An arginine on a loop of the target, a CENP-V/GFA domain-containing protein from Pseudomonadota, lies beside a patch of aromatic side chains at the site where an antibody Fv is modelled to bind. All structures and outcomes here are computer predictions, not measurements.

Target sequence: MQTEKTLNGECLCGEVSWKMNGPYEFFGMCQCSRCRKVTGAAFATNLFVKPEQFVWLSGENNRGEFALPSPNTFGNAFCHNCGSRVPRQTSRGWMLLPLGSSIKSPNIKPTLVCPEDHTDWFTRLDEII

Starting Fv: VH: QVQLVQSGAEVKKPGSSVKVSCKASGYTFILGDISWVRQAPGQGLEYLGIIGLLNDKTNYNEKFKGRVTITADKSTSTAYMELSSLRSEDTAVYYCARDFAESGVPIALMAVWGQGTMVTVSS VL: DVVMTQSPLSLPVTLGQPASISCRSSQSLRLDRDNSLLYWFQQRPGQSPRRLIYEASKRSSGVPDRFSGSGSGTDFTLKISRVEAEDVGVYYCMQAIQDPLTFGQGTKLEIK

Predicted starting complex, target first:
């Protein structure tokens, strides 16, 4: 039910900023190798929303994008100034939001995605905490 | 967890059409792609096409251009494959298969398969 | 289209012995330095296909460790270290680097 809340986010330098209005469609913690490469971490925390729920507040034109070739449309968007991951519209239509850049920490729980592709040094969060 | 349940067997006459359904459960349907693959009796696997469930974008194997249509109903978590102008060589088991697509991650590709739907084309 | 060629097409194996199936693609399946988009499926008699290996060498959840995949680029191998009676069926490789997705011809594994 945090799905009705508004979230704001920004990149590290603040040039790219955004807002979303709930509810979100899906929140995943993905452990696939590609998500690990684009984040440099054991996973990515990706929030998906419909485009009409998403608004750029600043810096939409300051983004760079990369996508792997078809049929695998995996990609990444980043702030051209600071390199931080920023939202992108996926080829499948929904907006993907890197939730770690939200200004306020929402109280929501992700679904674990691609657990079989985890890195050897990190399997589960509860083994650390 | 993820299950794909297909519609029942069909017997069709040449020149007609068949529409096979594939109902998904277990995960959020909209984040997955649904592929369709067929297998004629005693033969190998043949790819028909795919639909991306977020944007309804389809891609079809050129061999079936003009005869295959893949659609989805997000409200019922069901994908459909329709094959028209049926011929006897279209007799096959038709499978749907799903990837667990998030951000286009290919590791989930065809990880889950439906049980198959036998389509028999005879006069 | 990317052509996938399997060998052998028929593979009789003694129970408990190793088995090896080769798959060659007409084009490189390399997506990036560490990943080739090559997949292995098993189809037991009367059943739907089951994914065994994804991305050339990664074992799907629930697949016994006697199954392993290797290779990169254009040449790939599926190995079964000790064949069991339940391994009877047809094995297919598939590429996912280029549309349309294409399968090898299949390799029928039998216990002799």
């Amino acid at each position: 039910m945090q799905t009705e809340k508004t979230l704001n986010g920004e990149c590290l330098c603040g040039e790219v900023s955004w807002k979303m209005n709930g509810p979100y469609e899906f929140f995943g913690m993905c452990q696939c190798s590609r998500c690990r490469k684009v984040t440099g971490a054991a996973f990515a925390t990706n929030l998906f929303v419909k485009p009409e729920q998403f608004v750029w507040l600043s810096g939409e034109n300051n983004r760079g994008e990369f996508a792997l070739p078809s049929p695998n449309t995996f990609g990444n968007a980043f702030c051209h100034n600071c390199g931080s991951r920023v939202p992108r519209q996926t080829s499948r239509g929904w907006m993907l939001l890197p939730l770690g850049s939200s200004i306020k920490s929402p109280n929501i729980k992700p679904t674990l995605v691609c657990p079989e592709d985890h890195t050897d040094w990190f399997t589960r969060l509860d083994e650390i905490i | 967890q993820v299950q794909l349940v297909q519609s029942g067997a069909e017997v069709k006459k040449p020149g007609s059409s068949v529409k096979v359904s594939c109902k998904a459960s277990g995960y959020t349907f909209i984040l997955g792609d649904i592929s369709w693959v067929r297998q004629a009796p005693g033969q190998g696997l043949e790819y028909l096409g795919i639909i991306g469930l977020l944007n309804d974008k389809t891609n079809y194997n050129e061999k079936f251009k003009g005869r295959v249509t893949i659609t989805a109903d997000k409200s019922t978590s069901t994908a459909y494959m329709e094959l028209s102008s049926l011929r006897s060589e279209d007799t096959a088991v038709y499978y749907c298969a799903r990837d667990f697509a998030e951000s286009g991650v290919p590791i989930a590709l065809m990880a889950v398969w439906g049980q198959g739907t036998m389509v028999t084309v005879s006069s | 289209d990317v052509v996938m060629t399997q060998s052998p097409l028929s593979l009789p194996v003694t129970l408990g012995q190793p088995a090896s199936i080769s798959c060659r693609s007409s084009q490189s399946l390399r997506l990036d330095r560490d990943n080739s988009l090559l997949y292995w499926f098993q189809q037991r008699p009367g059943q739907s296909p089951r994914r065994l290996i994804y991305e050339a060498s990664k074992r799907s959840s629930g697949v016994p460790d006697r199954f392993s995949g290797s290779g990169s680029g254009t040449d790939f191998t599926l190995k079964i270290s000790r064949v069991e009676a339940e391994d009877v069926g047809v094995y297919y490789c598939m590429q996912a680097i280029q549309d349309p997705l294409t399968f090898g011809q299949g390799t029928k594994l039998e216990i002799k």

Numbering is sequential along each chain, which makes that arginine target R92. Each variant is ranked against the baseline, the best design up to that point.

The first variant combines heavy-chain D33→P in CDR-H1, heavy-chain N55→S in CDR-H2 and light-chain Y54→R in the framework. The aspartate forms a salt bridge with target R92, the asparagine rests against that arginine, and the tyrosine lies on target E116. The variant comes out far behind in the prediction. It yields no reliable pose, so loss of the salt bridge is only one possible cause.

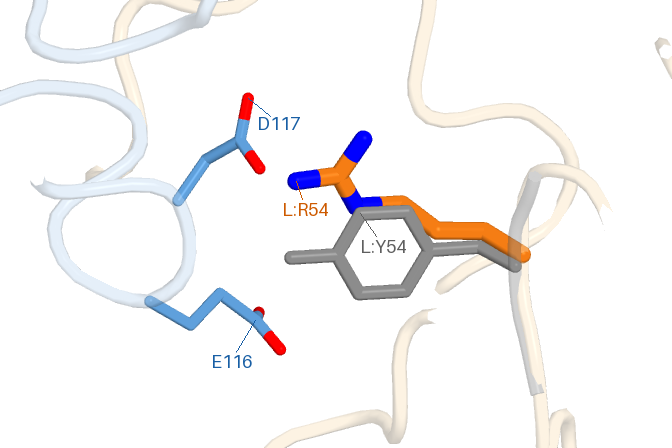
Light-chain Y54→R, overlaid on the earlier pose near target E116 and D117, with the old side chain gray, the new one orange and target residues blue. The close-ups each come from a single predicted structure, whose polar contacts are dashed; the text counts only contacts that most of the models share.

Heavy-chain L31→T and I107→V alter a CDR-H1 leucine that touches target F26 and a CDR-H3 isoleucine that meets target C32 and C114. The pair is expected to help, and both edits enter the baseline. The smaller side chains keep those contacts, and the valine adds target D117. A better fit is plausible, though neither edit is isolated.

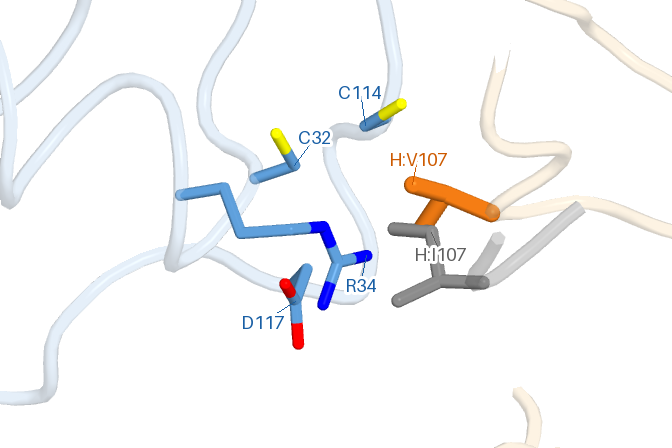
Heavy-chain I107→V beside target C32, R34, C114 and D117.

Heavy-chain V105→F, V107→S and A111→P all fall in CDR-H3. The first valine contacts target F74, the second contacts target C32, C114 and D117, and the alanine has no consistent partner. The set is computed to be unfavorable. The phenylalanine settles among the target's cysteines, the serine only grazes target C114, and the proline gains no partner. Weaker packing at position 107 and the loop's withdrawal from target F74 may outweigh the new contacts.

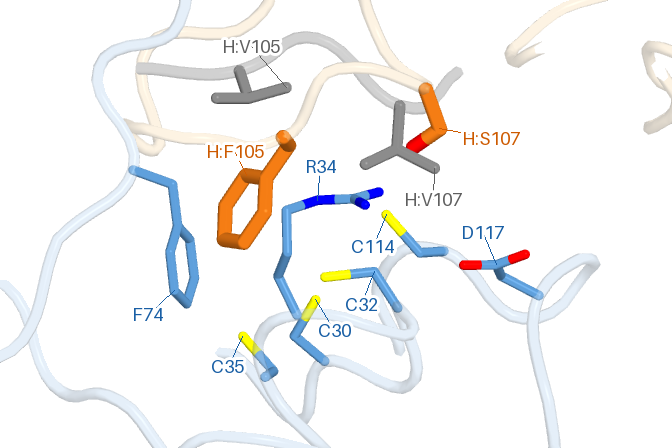
Heavy-chain V105→F and V107→S with target C30, C32, C35, F74 and C114.

Heavy-chain I30→L and D33→N are combined with light-chain I97→L in CDR-L3. The isoleucines brush target E25 and P71, respectively, while the aspartate pairs with target R92. These edits are expected to hurt. Neither leucine makes firm contact, and the asparagine holds target R92 through a hydrogen bond. Trading a charge pair for a neutral interaction probably contributes.

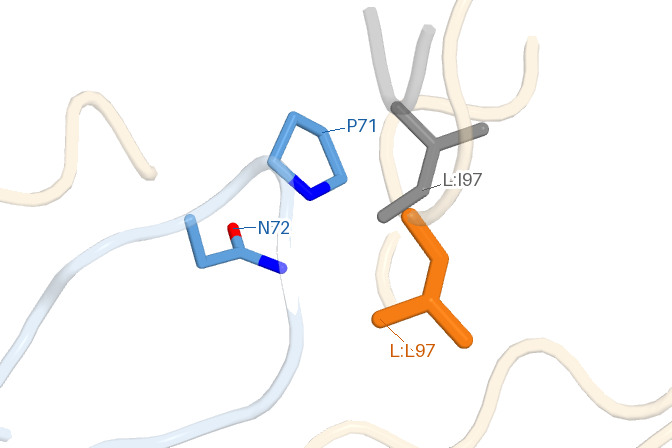
Light-chain I97→L near target P71 and N72.

Heavy-chain G104→E alone replaces a CDR-H3 glycine that skims target N72, T73, S91 and R92. It falls behind in the prediction. The glutamate forms a salt bridge with target R88, contacts T90 and makes a backbone hydrogen bond to T73. However, heavy-chain S103 leaves target F74, heavy-chain L54 loses its hydrogen bond to target W94, and light-chain R51 loses its salt bridge to target E116. Accommodating the glutamate in this loop apparently costs more than it returns.

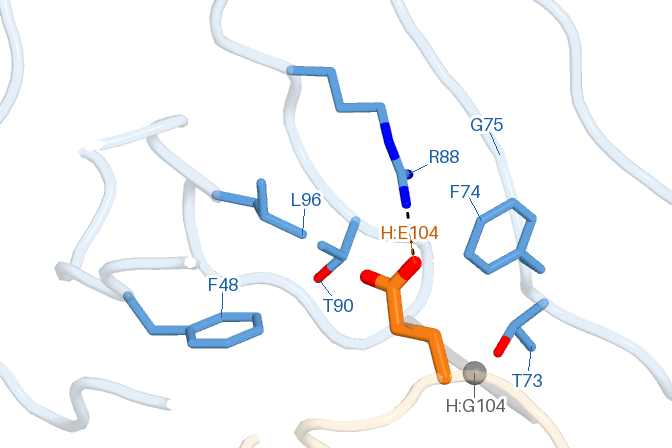
Heavy-chain G104→E among target T73, F74, R88 and T90.

Heavy-chain D33→E lengthens the partner of target R92, and heavy-chain L54→V shortens a CDR-H2 residue that lies against target W94 and hydrogen-bonds to it through the backbone. The computed effect is unfavorable. The salt bridge and tryptophan packing persist, but the hydrogen bond disappears, suggesting that geometry matters even when chemical character is conserved.

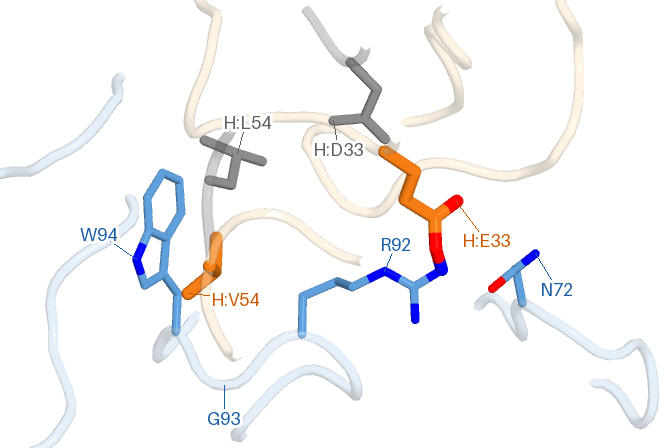
Heavy-chain L54→V and D33→E beside target R92, G93 and W94.

Heavy-chain E102→F, S103→A and G104→E change consecutive CDR-H3 residues. The original glutamate contacts target C30 and F48 and hydrogen-bonds to N46; the serine touches target F74 and hydrogen-bonds to R88; the glycine makes only glancing contacts. This variant comes out ahead in the prediction and becomes the baseline.

In a shifted pose, heavy-chain F102 nestles against target E25, F26, F48 and W94, and the alanine lightly touches target R92 and V113. Heavy-chain E104 meets target F74 and L96 and pairs with R88. An aromatic ring likely suits these largely aromatic strands better than a carboxylate, while the new glutamate takes over the serine's partners. Since G104→E is unfavorable alone, its value seems to depend on its neighbors.

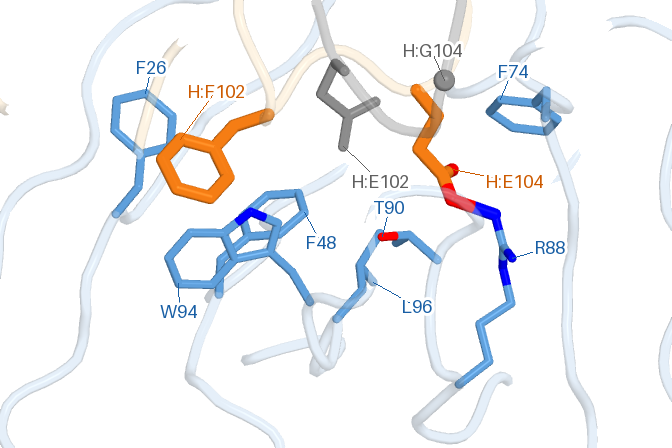
Heavy-chain E102→F and G104→E with target F26, F48, F74, R88 and W94.

Heavy-chain G52→I adds a side chain at a CDR-H2 position with no stable target contact. The edit is computed to be favorable and is carried forward. The isoleucine lies against target R92, probably supporting the arginine's hydrocarbon stem while heavy-chain D33 holds its charged tip.

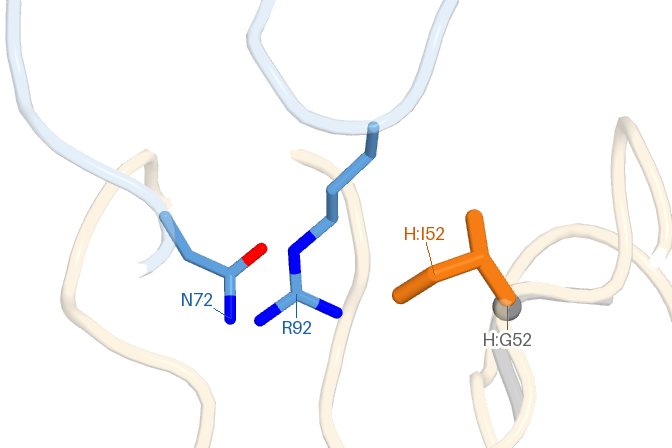
Heavy-chain G52→I next to target N72 and R92.

Heavy-chain D33→G and F100→Y change the salt-bridge partner of target R92 and a CDR-H3 ring resting on target F26. Together they are expected to hurt badly. The pose moves, and neither new residue keeps a steady contact. Removing the charge is a likely cause, although the added hydroxyl may also disturb aromatic packing.

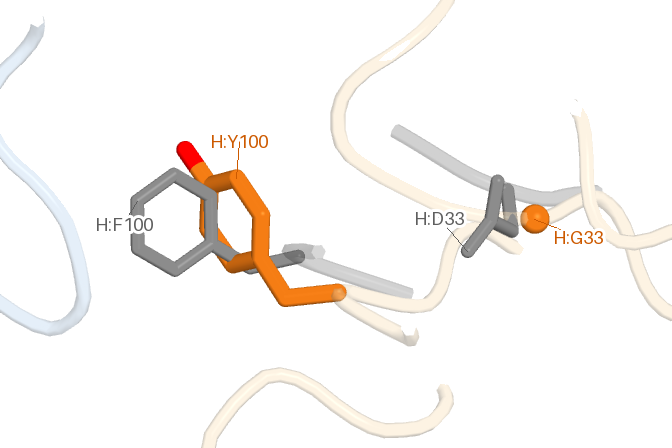
Heavy-chain F100→Y and D33→G, with the old binder overlaid on the new pose and no target residue near enough to draw.

Heavy-chain I52→Y replaces the isoleucine lying along target R92. The prediction is essentially level, so the baseline stands. The tyrosine retains that contact and adds packing and a hydrogen bond with target N72. Covering the arginine, which both side chains do, appears to be what counts.

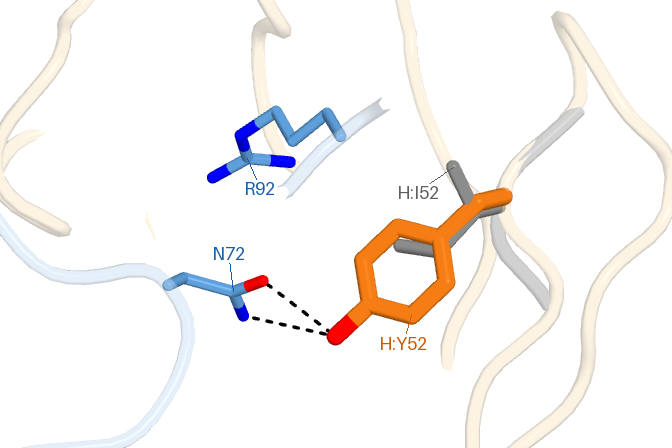
Heavy-chain I52→Y next to target N72 and R92.

Heavy-chain D33→R and I52→Q alter residues engaging target R92, while light-chain D32→W replaces a CDR-L1 aspartate that pairs with target R34 and touches L68. The combination is computed to be strongly unfavorable. In the altered pose, the new arginine sits near target R92, the glutamine moves to target W94, and the tryptophan lies on target F66, L68 and P69. Charge repulsion and the lost salt bridges probably outweigh the added hydrophobic contact.

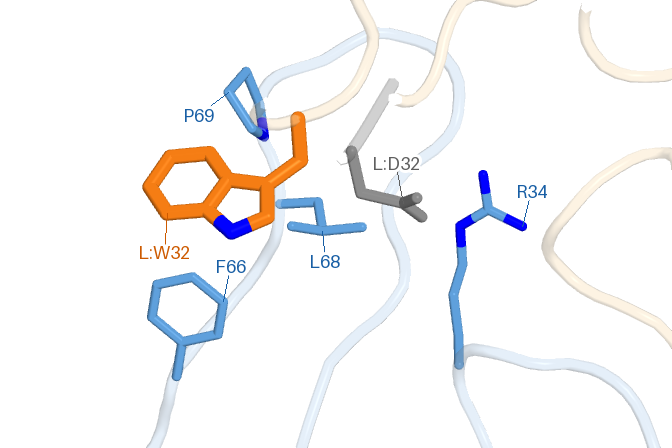
Light-chain D32→W with target R34, F66, L68 and P69.

Heavy-chain V105→F and V107→I enlarge two valines. In the current pose, the first grazes target R34, N72 and R92, and the second has no steady partner. The variant comes out about even in the prediction and is not adopted. The phenylalanine reaches target N72 and the isoleucine reaches target C32 and C114; these contacts do not explain the lack of gain.

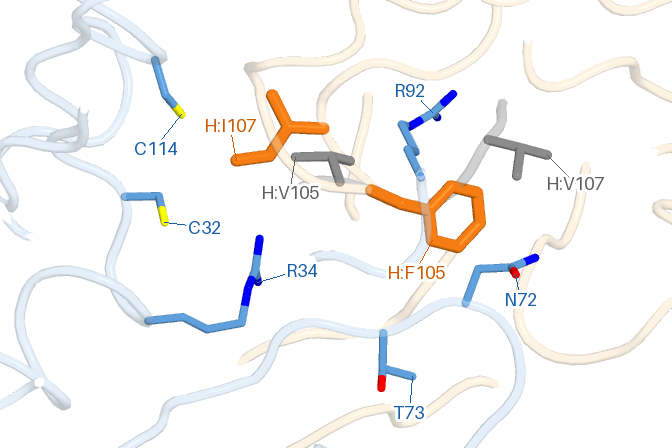
Heavy-chain V105→F and V107→I near target C32, N72, R92 and C114.

Heavy-chain D99→Y replaces a CDR-H3 aspartate in marginal contact with target R92. It is expected to make little difference, and the aspartate stays. The tyrosine leans on the arginine, and both it and heavy-chain F100 form backbone hydrogen bonds to that residue. These gains may merely offset the removal of a nearby negative charge.

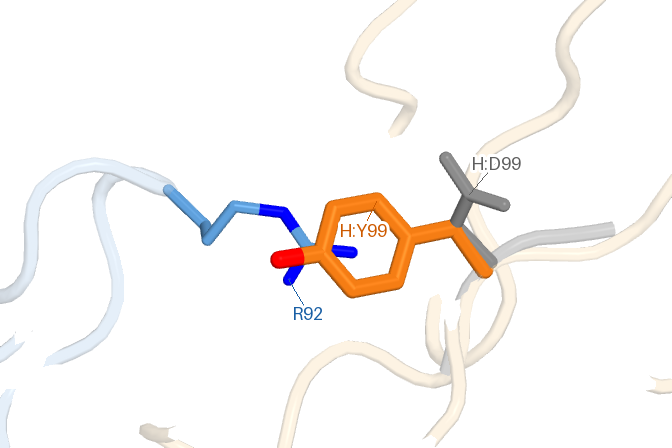
Heavy-chain D99→Y beside target R92.

Heavy-chain A101→Y and E104→Q replace an alanine that brushes target R92 and W94 and the glutamate that engages target F74 and R88. The computed effect is neutral, leaving the baseline unchanged. The tyrosine contacts target T90, R92 and W94 and hydrogen-bonds to S91. The glutamine lies against target F74, T90 and L96 and hydrogen-bonds to R88 and the G75 backbone. These additions may balance the loss of the salt bridge and of contacts with target E25.

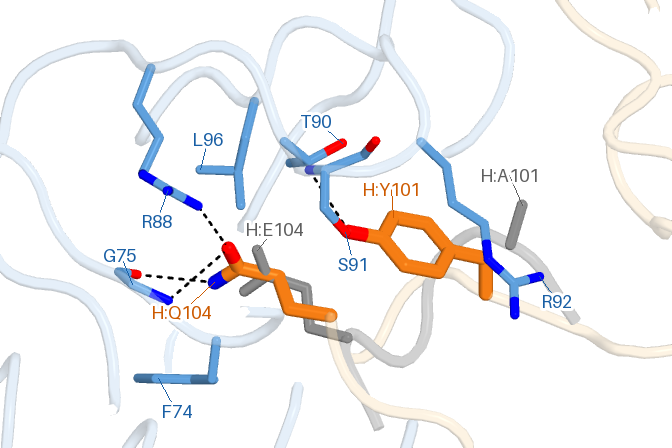
Heavy-chain E104→Q and A101→Y among target F74, G75, R88, S91 and R92.

The best design overall carries heavy-chain L31→T, G52→I, E102→F, S103→A, G104→E and I107→V with an unchanged light chain, and comes out far ahead of the start in the prediction.

Final Fv: VH: QVQLVQSGAEVKKPGSSVKVSCKASGYTFITGDISWVRQAPGQGLEYLGIIILLNDKTNYNEKFKGRVTITADKSTSTAYMELSSLRSEDTAVYYCARDFAFAEVPVALMAVWGQGTMVTVSS VL: DVVMTQSPLSLPVTLGQPASISCRSSQSLRLDRDNSLLYWFQQRPGQSPRRLIYEASKRSSGVPDRFSGSGSGTDFTLKISRVEAEDVGVYYCMQAIQDPLTFGQGTKLEIK

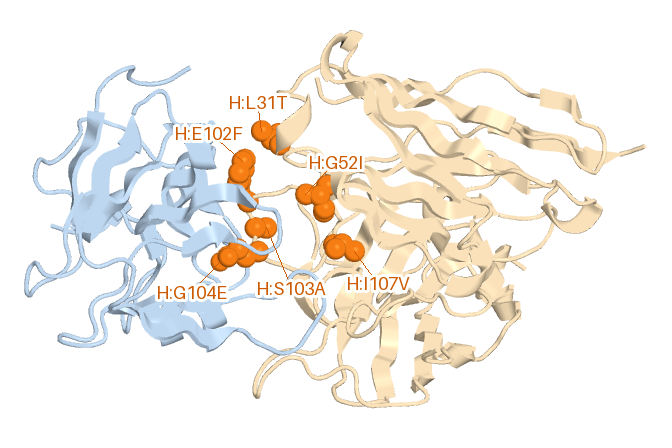
The final complex, with the target pale blue, the binder pale orange and side chains that differ from the start as orange spheres.

The predictions favor a binder that holds target R92 with an aspartate at heavy-chain 33 and a bulky side chain, isoleucine or tyrosine, at heavy-chain 52. They also favor hydrophobic cover for target F26, F48 and W94, supplied by heavy-chain F100, F102, I30 and L54. Alongside heavy-chain F102 and A103, position 104 suits a long polar side chain reaching target F74 and R88: glutamate, or glutamine when paired with heavy-chain Y101. In the final model, light-chain D32, E55 and D34 provide acidic partners for the helical target residues R34 and K37, while light-chain Y54 and K58 meet target E116 and D117.

The main thing to avoid is replacing heavy-chain D33: every variant that does so falls behind in the prediction, though each carries other edits too. Adding a salt bridge or extra bulk at the expense of established contacts is also disfavored, since more contacts alone do not ensure stronger predicted binding.